Editing an antibody against a Bacteroides HD domain protein

The target is an HD domain-containing protein from Bacteroides. Its binding site consists mostly of loops, with some helix alongside, and the binder is an antibody Fv made of VH and VL chains.

Target sequence: MVMQELASLDIEAIKQFALKDWELGETHGLPHWQRVERNGIILATSEVNITVVRLFAYLHDKCRIDNGYDVEHGKRAAIMINGIRHTLLKELTDNELELLSKACELHTTTLRTGNSTIDTCFDADRLDLERVGIIPYPNKMATVKGEYYAKNLGEFYDLAALITME

Starting design: VH: EVQLLESGGGLVQPGGSLRLSCAASGFSDDWDRINWVRQAPGKGLEWVSSIVDDETYTYYADSLKGRFTISRDNSKNTLYLQMNSLRAEDTAVYYCARRFESSLDIWGQGTLVTVSS VL: QSVLTQPPSASGTPGQRVTISCTGTSSNIGAGKLVSWYQQLPGTAPKLLIYGNKNRESGVPNRFSGSKSGTSASLAISGLRSEDFADYYCGTVETRTQLSVFGGGTRLEIK

Folding the sequences together gives this model.
Amino acid sequence: MVMQELASLDIEAIKQFALKDWELGETHGLPHWQRVERNGIILATSEVNITVVRLFAYLHDKCRIDNGYDVEHGKRAAIMINGIRHTLLKELTDNELELLSKACELHTTTLRTGNSTIDTCFDADRLDLERVGIIPYPNKMATVKGEYYAKNLGEFYDLAALITME
Amino acid sequence: EVQLLESGGGLVQPGGSLRLSCAASGFSDDWDRINWVRQAPGKGLEWVSSIVDDETYTYYADSLKGRFTISRDNSKNTLYLQMNSLRAEDTAVYYCARRFESSLDIWGQGTLVTVSS
Amino acid sequence: QSVLTQPPSASGTPGQRVTISCTGTSSNIGAGKLVSWYQQLPGTAPKLLIYGNKNRESGVPNRFSGSKSGTSASLAISGLRSEDFADYYCGTVETRTQLSVFGGGTRLEIK
């Protein structure tokens, strides 16, 4: 039990790492990260690496310098992810690390990649856009499920509310 | 340098038409939410119209009653406001403004429209 | 008849602190919609000061601050200066209609 916890990826440790020195408030902070994780869990299909989706939620905005138009924060997150590869992320496979790094890097610039894990990360983030006054338009989604829920936002929010009862 | 520059304002008689332009420069491909906002002399700011995503989504203030049409030409990075059936109460400075998330972060200098006999 | 209500005027003396209120409703500010603040100097276009309730736009001095509580938002200006003479507007966005909503504006006088 203790040995298994030390040998496996610890999402809580990543969450605490993301919170460390975070001073930008809630719009791009913990409440957003938790909703992105929840959204990603709802969107995931059997082909999706759920570990990458959950890590993306907490790491994608970690390297923001402000709450404004910070086009480079995804690229900085990818650099940071490689910097913690052999510490906090040592339990990831090389493929998982590559997916996570690309998802974070590209989430600020790229609509779709064709990779189901990366594209699920994108849509998990996009389905939280109403928090900043942006409609998550269906034609801006990268996955079939993302597009469906963008057309049916009421259904999506009702489903999401059931998960937040943990 | 990111800039918005309005043009096409002037004096027009009631019932007339006028087309305003808003030239965007220094934007890459991130001008997907542009707005017209007007301000009558001595009055506050009033949102007029928004365009999103290559004209797929256009939005208008209810007070315009179908008299104004927003459009854009992405090949020229230019936004337009076609104003028809103009009335004295349309007299205002017309600004174009880029919306980032929930705020208008880049504004042009405005162009004055005067509707008078 | 703005759904965002501001006092039409405010005043202060150099060096003092002034606040300008923006009162919304349970369906906008009270429902978590983000508030922005704009400064319009005489004869000029509006300029964004505060976005996302409390974030200062680039180049805005830290003596400008924004806050939100309940159905209201506030712009505070500390260390008041003569160049702060301007009209100040709050704003929100109605997401589904993309309607940008402004308060009626507050004329700040420096005595």

Binder residues are marked VH or VL, and numbering is sequential along each chain. The starting design rests on two stretches of the target, the N67–Y69 loop and the segment from E130 to K140. All structures and all shifts in binding described here are computed predictions, and none has been checked by experiment. Each mutant is made from and compared with the current lead, which is initially the starting design.

1. Problem: What follows from VH Y59→L + VH E101→Y + VH S102→G? VH Y59 hydrogen-bonds to target Y137, VH E101 lies against target V132 and I134, and VH S102 bonds to the backbone of target V132 through both its backbone and its side chain. Solution: The mutant scores far below the current lead and is dropped. It cannot be placed reliably on the target. Losing hydroxyl groups that form hydrogen bonds may contribute, but no single edit can be blamed.

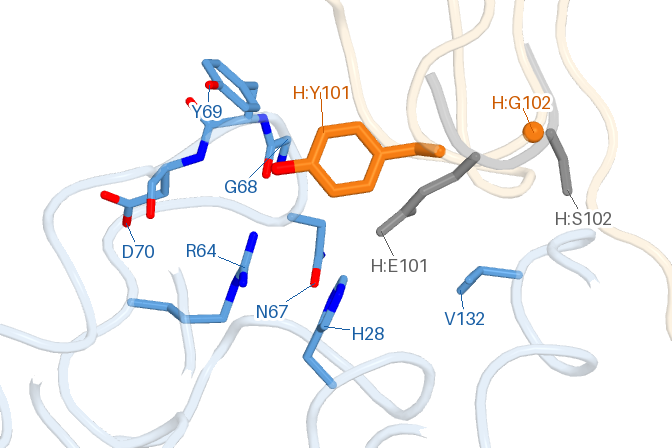
VH E101→Y + VH S102→G are overlaid on the earlier pose, with old side chains gray, new ones orange, and target residues including H28, Y69 and V132 blue. Dashes in these pictures mark polar contacts in a single prediction; some don't hold up in repeat predictions, and the text doesn't count them.

2. Problem: VH V52 touches the ring of target Y137. What does VH V52→Y do? Solution: It is predicted to bind much more weakly, so valine stays. The tyrosine still meets target Y137 and also reaches K140, so the contacts alone do not explain the loss. A large ring may crowd a space suited to a compact side chain.

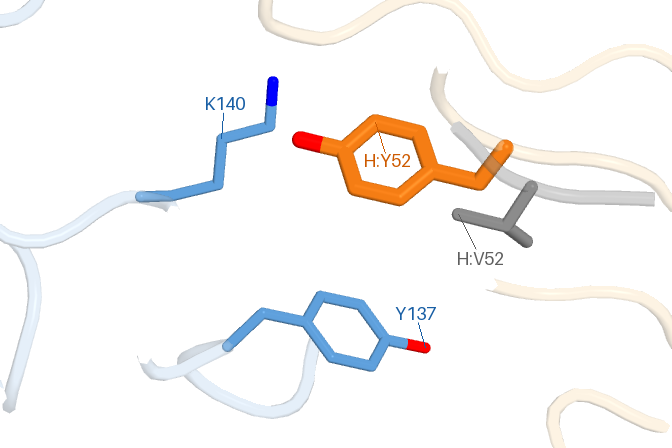
VH V52→Y is shown with target Y137 and K140.

3. Problem: How does VH R33→K + VH F100→N + VL R96→P fare? VH R33 contacts target I134, VH F100 rests on target G68 and Y69, and VL R96 forms a salt bridge with target E130. Solution: Predicted affinity decreases sharply, and the edits are discarded. No dependable bound structure emerges. Removing the aromatic ring or constraining a loop with proline could be costly, though these effects cannot be separated.

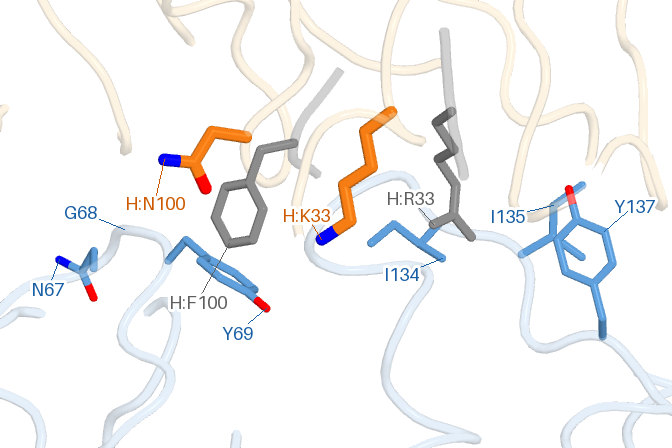
VH F100→N + VH R33→K appear with target G68, Y69, I134 and Y137.

4. Problem: VH R33, in CDR-H1, leans on target I134. What happens with VH R33→Y? Solution: This mutant is predicted to bind better and becomes the current lead. The tyrosine packs against target I134 and Y137 and hydrogen-bonds to Y137 and the I135 backbone. Nearby, VH S28 gains a hydrogen bond to target Y69 and VH W31 gains contact with target R126 and L129, while VH D53 loses its bond to target N139. A ring tipped with a hydroxyl probably suits this hydrophobic patch and its exposed backbone better than a flexible, charged side chain does.

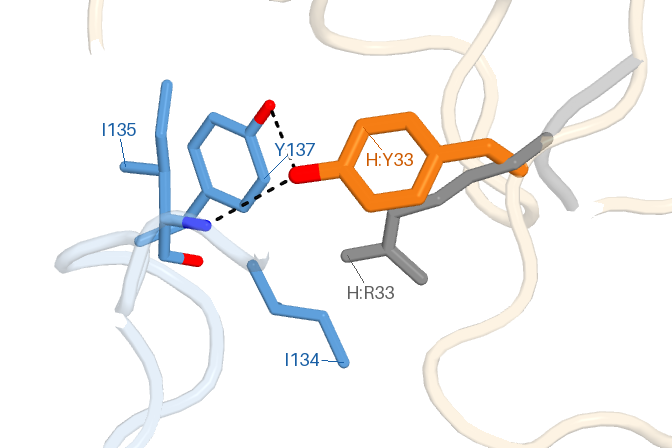
VH R33→Y is drawn beside target I134, I135 and Y137.

5. Problem: What comes of VH W31→Y + VL Y51→L + VL R96→Y? VH W31 touches target R126, L129, I134, P136 and K140. Framework residue VL Y51 lies on target N67 and G68 and bonds to the G68 backbone, while VL R96 pairs with target E130. Solution: Predicted affinity is about the same, and the current lead stands. VH Y31 keeps those contacts except target P136, VL L51 only grazes its loop, and VL Y96 hydrogen-bonds to target E130 while touching I135. Each edit may be tolerated, or gains may offset losses.

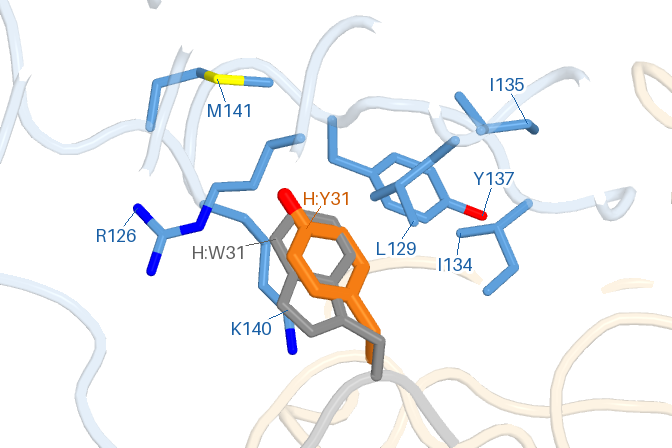
VH W31→Y is shown among target R126, L129, I134 and K140.

6. Problem: VH R99, in CDR-H3, donates a hydrogen bond to the backbone of target G133. What is the effect of VH R99→I? Solution: The edit is expected to hurt greatly and is not kept. The mutant's placement on the target is uncertain. Isoleucine is shorter, branched and unable to make that side-chain bond, which suggests that arginine's reach and polar tip matter here.

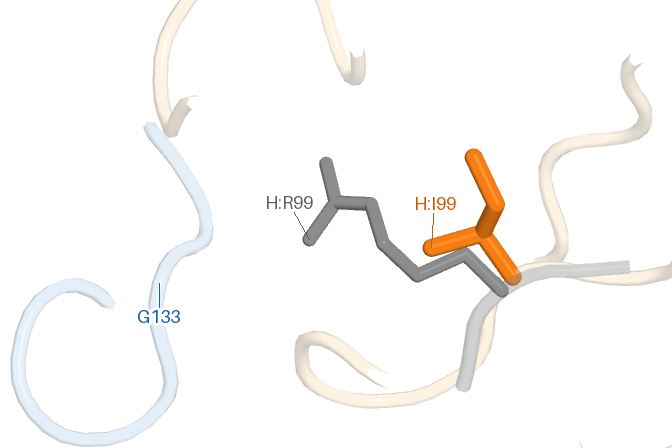
VH R99→I appears next to target G133.

7. Problem: How does VH T56→A + VH Y59→Q + VH S102→R compare? The old residues hydrogen-bond to target N139, Y137 and the V132 backbone, respectively. Solution: It is predicted to bind far worse, leaving the current lead in place. There is no trustworthy model of its contacts. Alanine has no hydroxyl, glutamine has no ring and arginine is much larger than serine, and any of these differences could contribute.

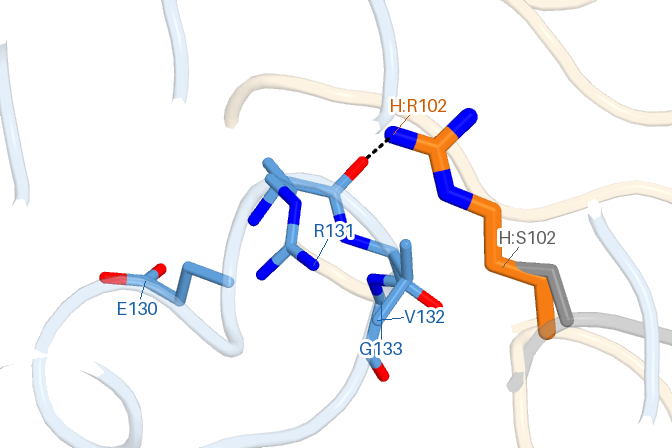
VH S102→R is drawn with target E130, R131, V132 and G133.

8. Problem: VH S102, in CDR-H3, holds the backbone of target V132 through hydrogen bonds. What does VH S102→M do on its own? Solution: Predicted affinity decreases, so serine remains. Methionine lies against target V132 and G133, but the hydrogen bonds disappear. VL L34 also loses its packing against target V132, as does VL N55 against target N67. A small polar residue probably allows a close approach that extra hydrophobic contact cannot replace.

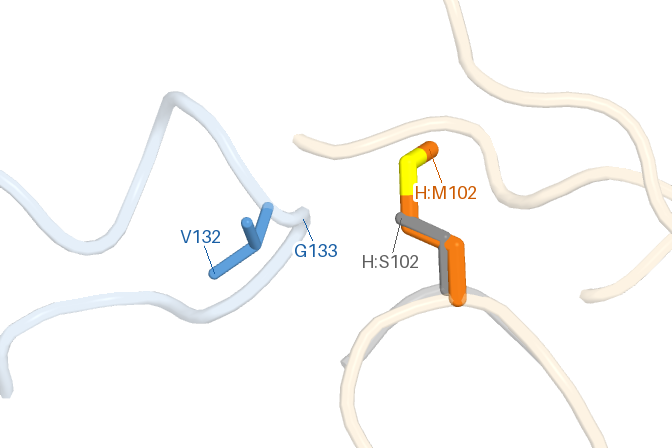
VH S102→M is shown beside target V132 and G133.

9. Problem: VL R96, in CDR-L3, lies against target E130 and forms a salt bridge with it. What results from VL R96→K? Solution: The mutant scores level with the current lead and is not adopted. Lysine keeps the positive charge but only brushes target E130 and I135. The salt bridge therefore seems to add little, perhaps because water competes for the charged groups.

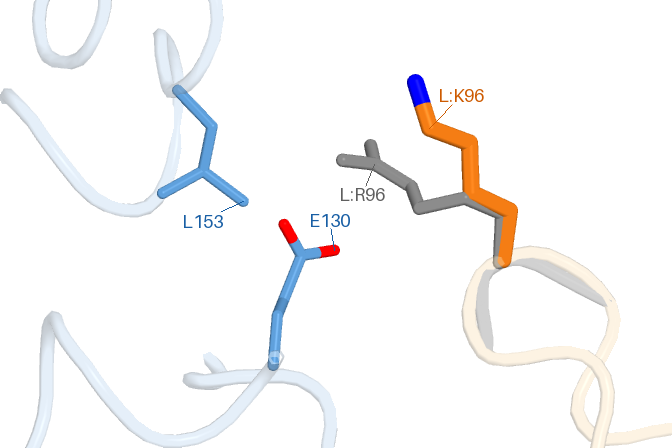
VL R96→K appears with target E130 and L153.

10. Problem: What happens with VH D32→R + VH F100→L + VL R96→T? VH D32 makes only glancing contact with target Y69, VH F100 covers target G68 and Y69, and VL R96 pairs with target E130. Solution: The combination is predicted to bind much more weakly and is set aside. Its bound arrangement is unresolved. Since VL position 96 can give up its salt bridge with little effect, the charge reversal or the lost ring is a likelier cause, though neither is isolated.

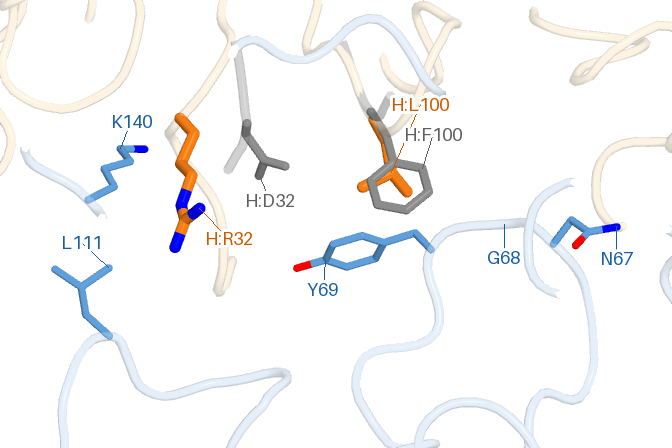
VH D32→R + VH F100→L are superimposed on the earlier pose with target N67, G68, Y69 and K140.

11. Problem: VH Y57, in CDR-H2, sits against target Y137. How does VH Y57→F fare? Solution: Predicted binding is essentially unchanged, and tyrosine is retained. Phenylalanine touches the same target residue, suggesting that the ring supplies the contact and the hydroxyl is dispensable.

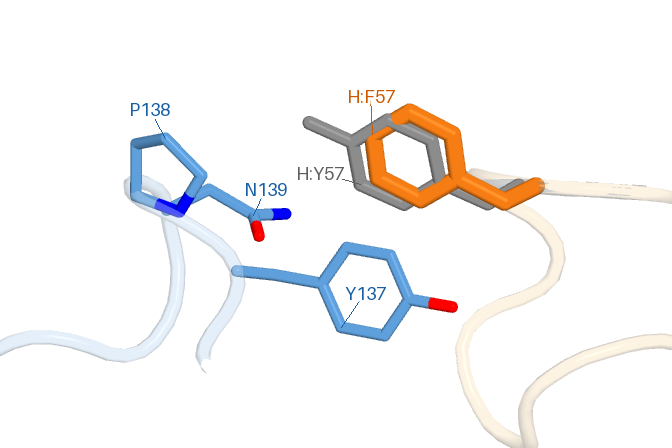
VH Y57→F is drawn near target Y137, P138 and N139.

12. Problem: VL T95, in CDR-L3, nestles against target E130 and G133. What follows from VL T95→H? Solution: The mutant scores below the current lead and is dropped. Histidine touches target E130 and gains a hydrogen bond to it, but no longer packs against G133. A compact fit may be worth more here than an added polar bond.

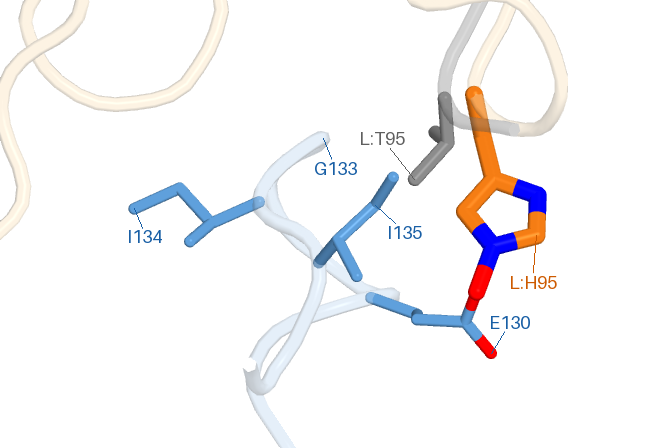
VL T95→H is shown with target E130, G133, I134 and I135.

13. Problem: What is the effect of VH F100→Y + VL N55→D + VL T95→V? VH F100 rests on target G68 and Y69, VL N55 in CDR-L2 touches and hydrogen-bonds to target N67, and VL T95 meets target E130 and G133. Solution: The mutant is predicted to bind more tightly, and all three edits enter the current lead. VH Y100 keeps the ring's contacts and adds hydrogen bonds to target R64 and the G68 backbone. VL D55 and VL V95 preserve their predecessors' contacts, and VH Y59 gains packing against target Y137. The new hydroxyl is a plausible contributor, but the gain can be credited only to the set.

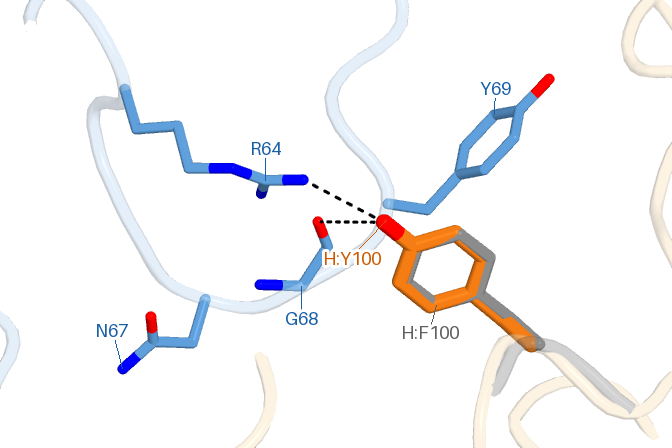
VH F100→Y appears beside target R64, N67, G68 and Y69.

14. Problem: VH S28, in CDR-H1, hydrogen-bonds to target Y69. What does VH S28→M change? Solution: Predicted affinity holds roughly steady, and the current lead keeps serine. Methionine finds no lasting contact with the target, so the serine's bond probably contributes little.

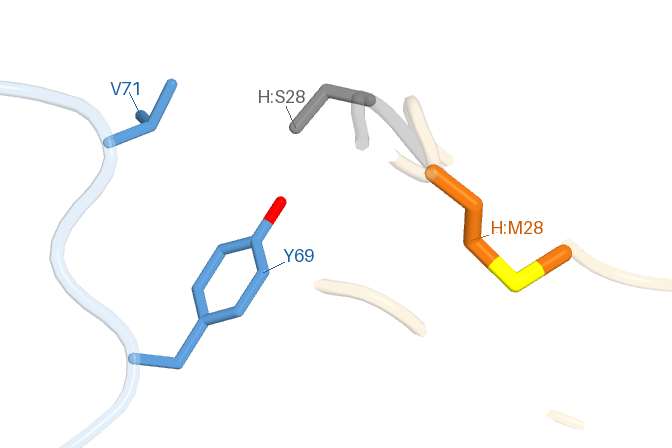
VH S28→M is drawn with target Y69 and V71.

15. Problem: How does VH E101→L + VL Y51→Q + VL V95→S compare? VH E101 hydrogen-bonds to target H28 and touches V132. VL Y51 lies on target N67 and G68 and bonds to the G68 backbone, while VL V95 meets target E130 and G133. Solution: These edits are expected to hurt substantially and are rejected. VH L101 still touches target V132 but loses the H28 bond, VL Q51 trades the ring's contacts for a bond to the target N67 backbone, and VL S95 adds a bond to target E130. VH Y100 loses its bonds to target R64 and G68, and VH S102 loses its side-chain bond to target V132. The disruption appears to spread along CDR-H3, although the edit responsible is unclear.

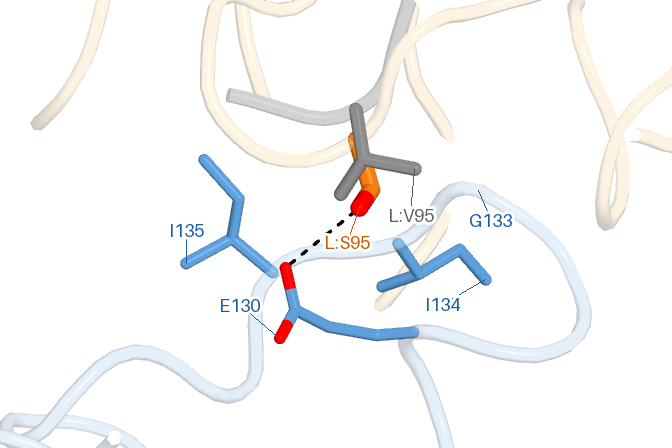
VL V95→S is shown near target E130, G133, I134 and I135.

The best design overall is mutant 13, which carries VH R33→Y + VH F100→Y + VL N55→D + VL T95→V and is predicted to bind far better than the starting design.

Final design: VH: EVQLLESGGGLVQPGGSLRLSCAASGFSDDWDYINWVRQAPGKGLEWVSSIVDDETYTYYADSLKGRFTISRDNSKNTLYLQMNSLRAEDTAVYYCARRYESSLDIWGQGTLVTVSS VL: QSVLTQPPSASGTPGQRVTISCTGTSSNIGAGKLVSWYQQLPGTAPKLLIYGNKDRESGVPNRFSGSKSGTSASLAISGLRSEDFADYYCGTVEVRTQLSVFGGGTRLEIK

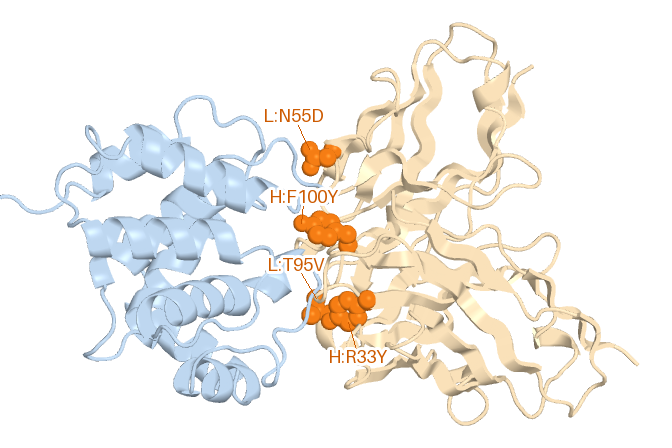
The whole final complex is shown with the target pale blue, the binder pale orange, and side chains that differ from the start as orange spheres.

Against this target, the predictions favor side chains that pack against its loops while hydrogen-bonding to their backbone. The clearest case is tyrosine at VH 33, facing target I134, I135 and Y137. Tyrosine at VH 100 plays a similar part at target R64, G68 and Y69, although its benefit is seen only together with VL D55 and VL V95. Along target V132 and G133, the predictions favor a long hydrogen-bond donor, arginine, at VH 99, a small polar serine at VH 102, and a compact branched residue at VL 95. Around target Y137, they favor a small valine at VH 52 and accept either tyrosine or phenylalanine at VH 57.

VH 28 and VL 96 appear more tolerant of change. The predictions argue against added bulk at VH 52, VH 102 and VL 95, and against isoleucine at VH 99. Combinations that remove the ring at VH 59 or VH 100 also fare poorly, though neither loss is tested alone. A new hydrogen bond appears most useful when the existing packing and backbone bonds stay intact.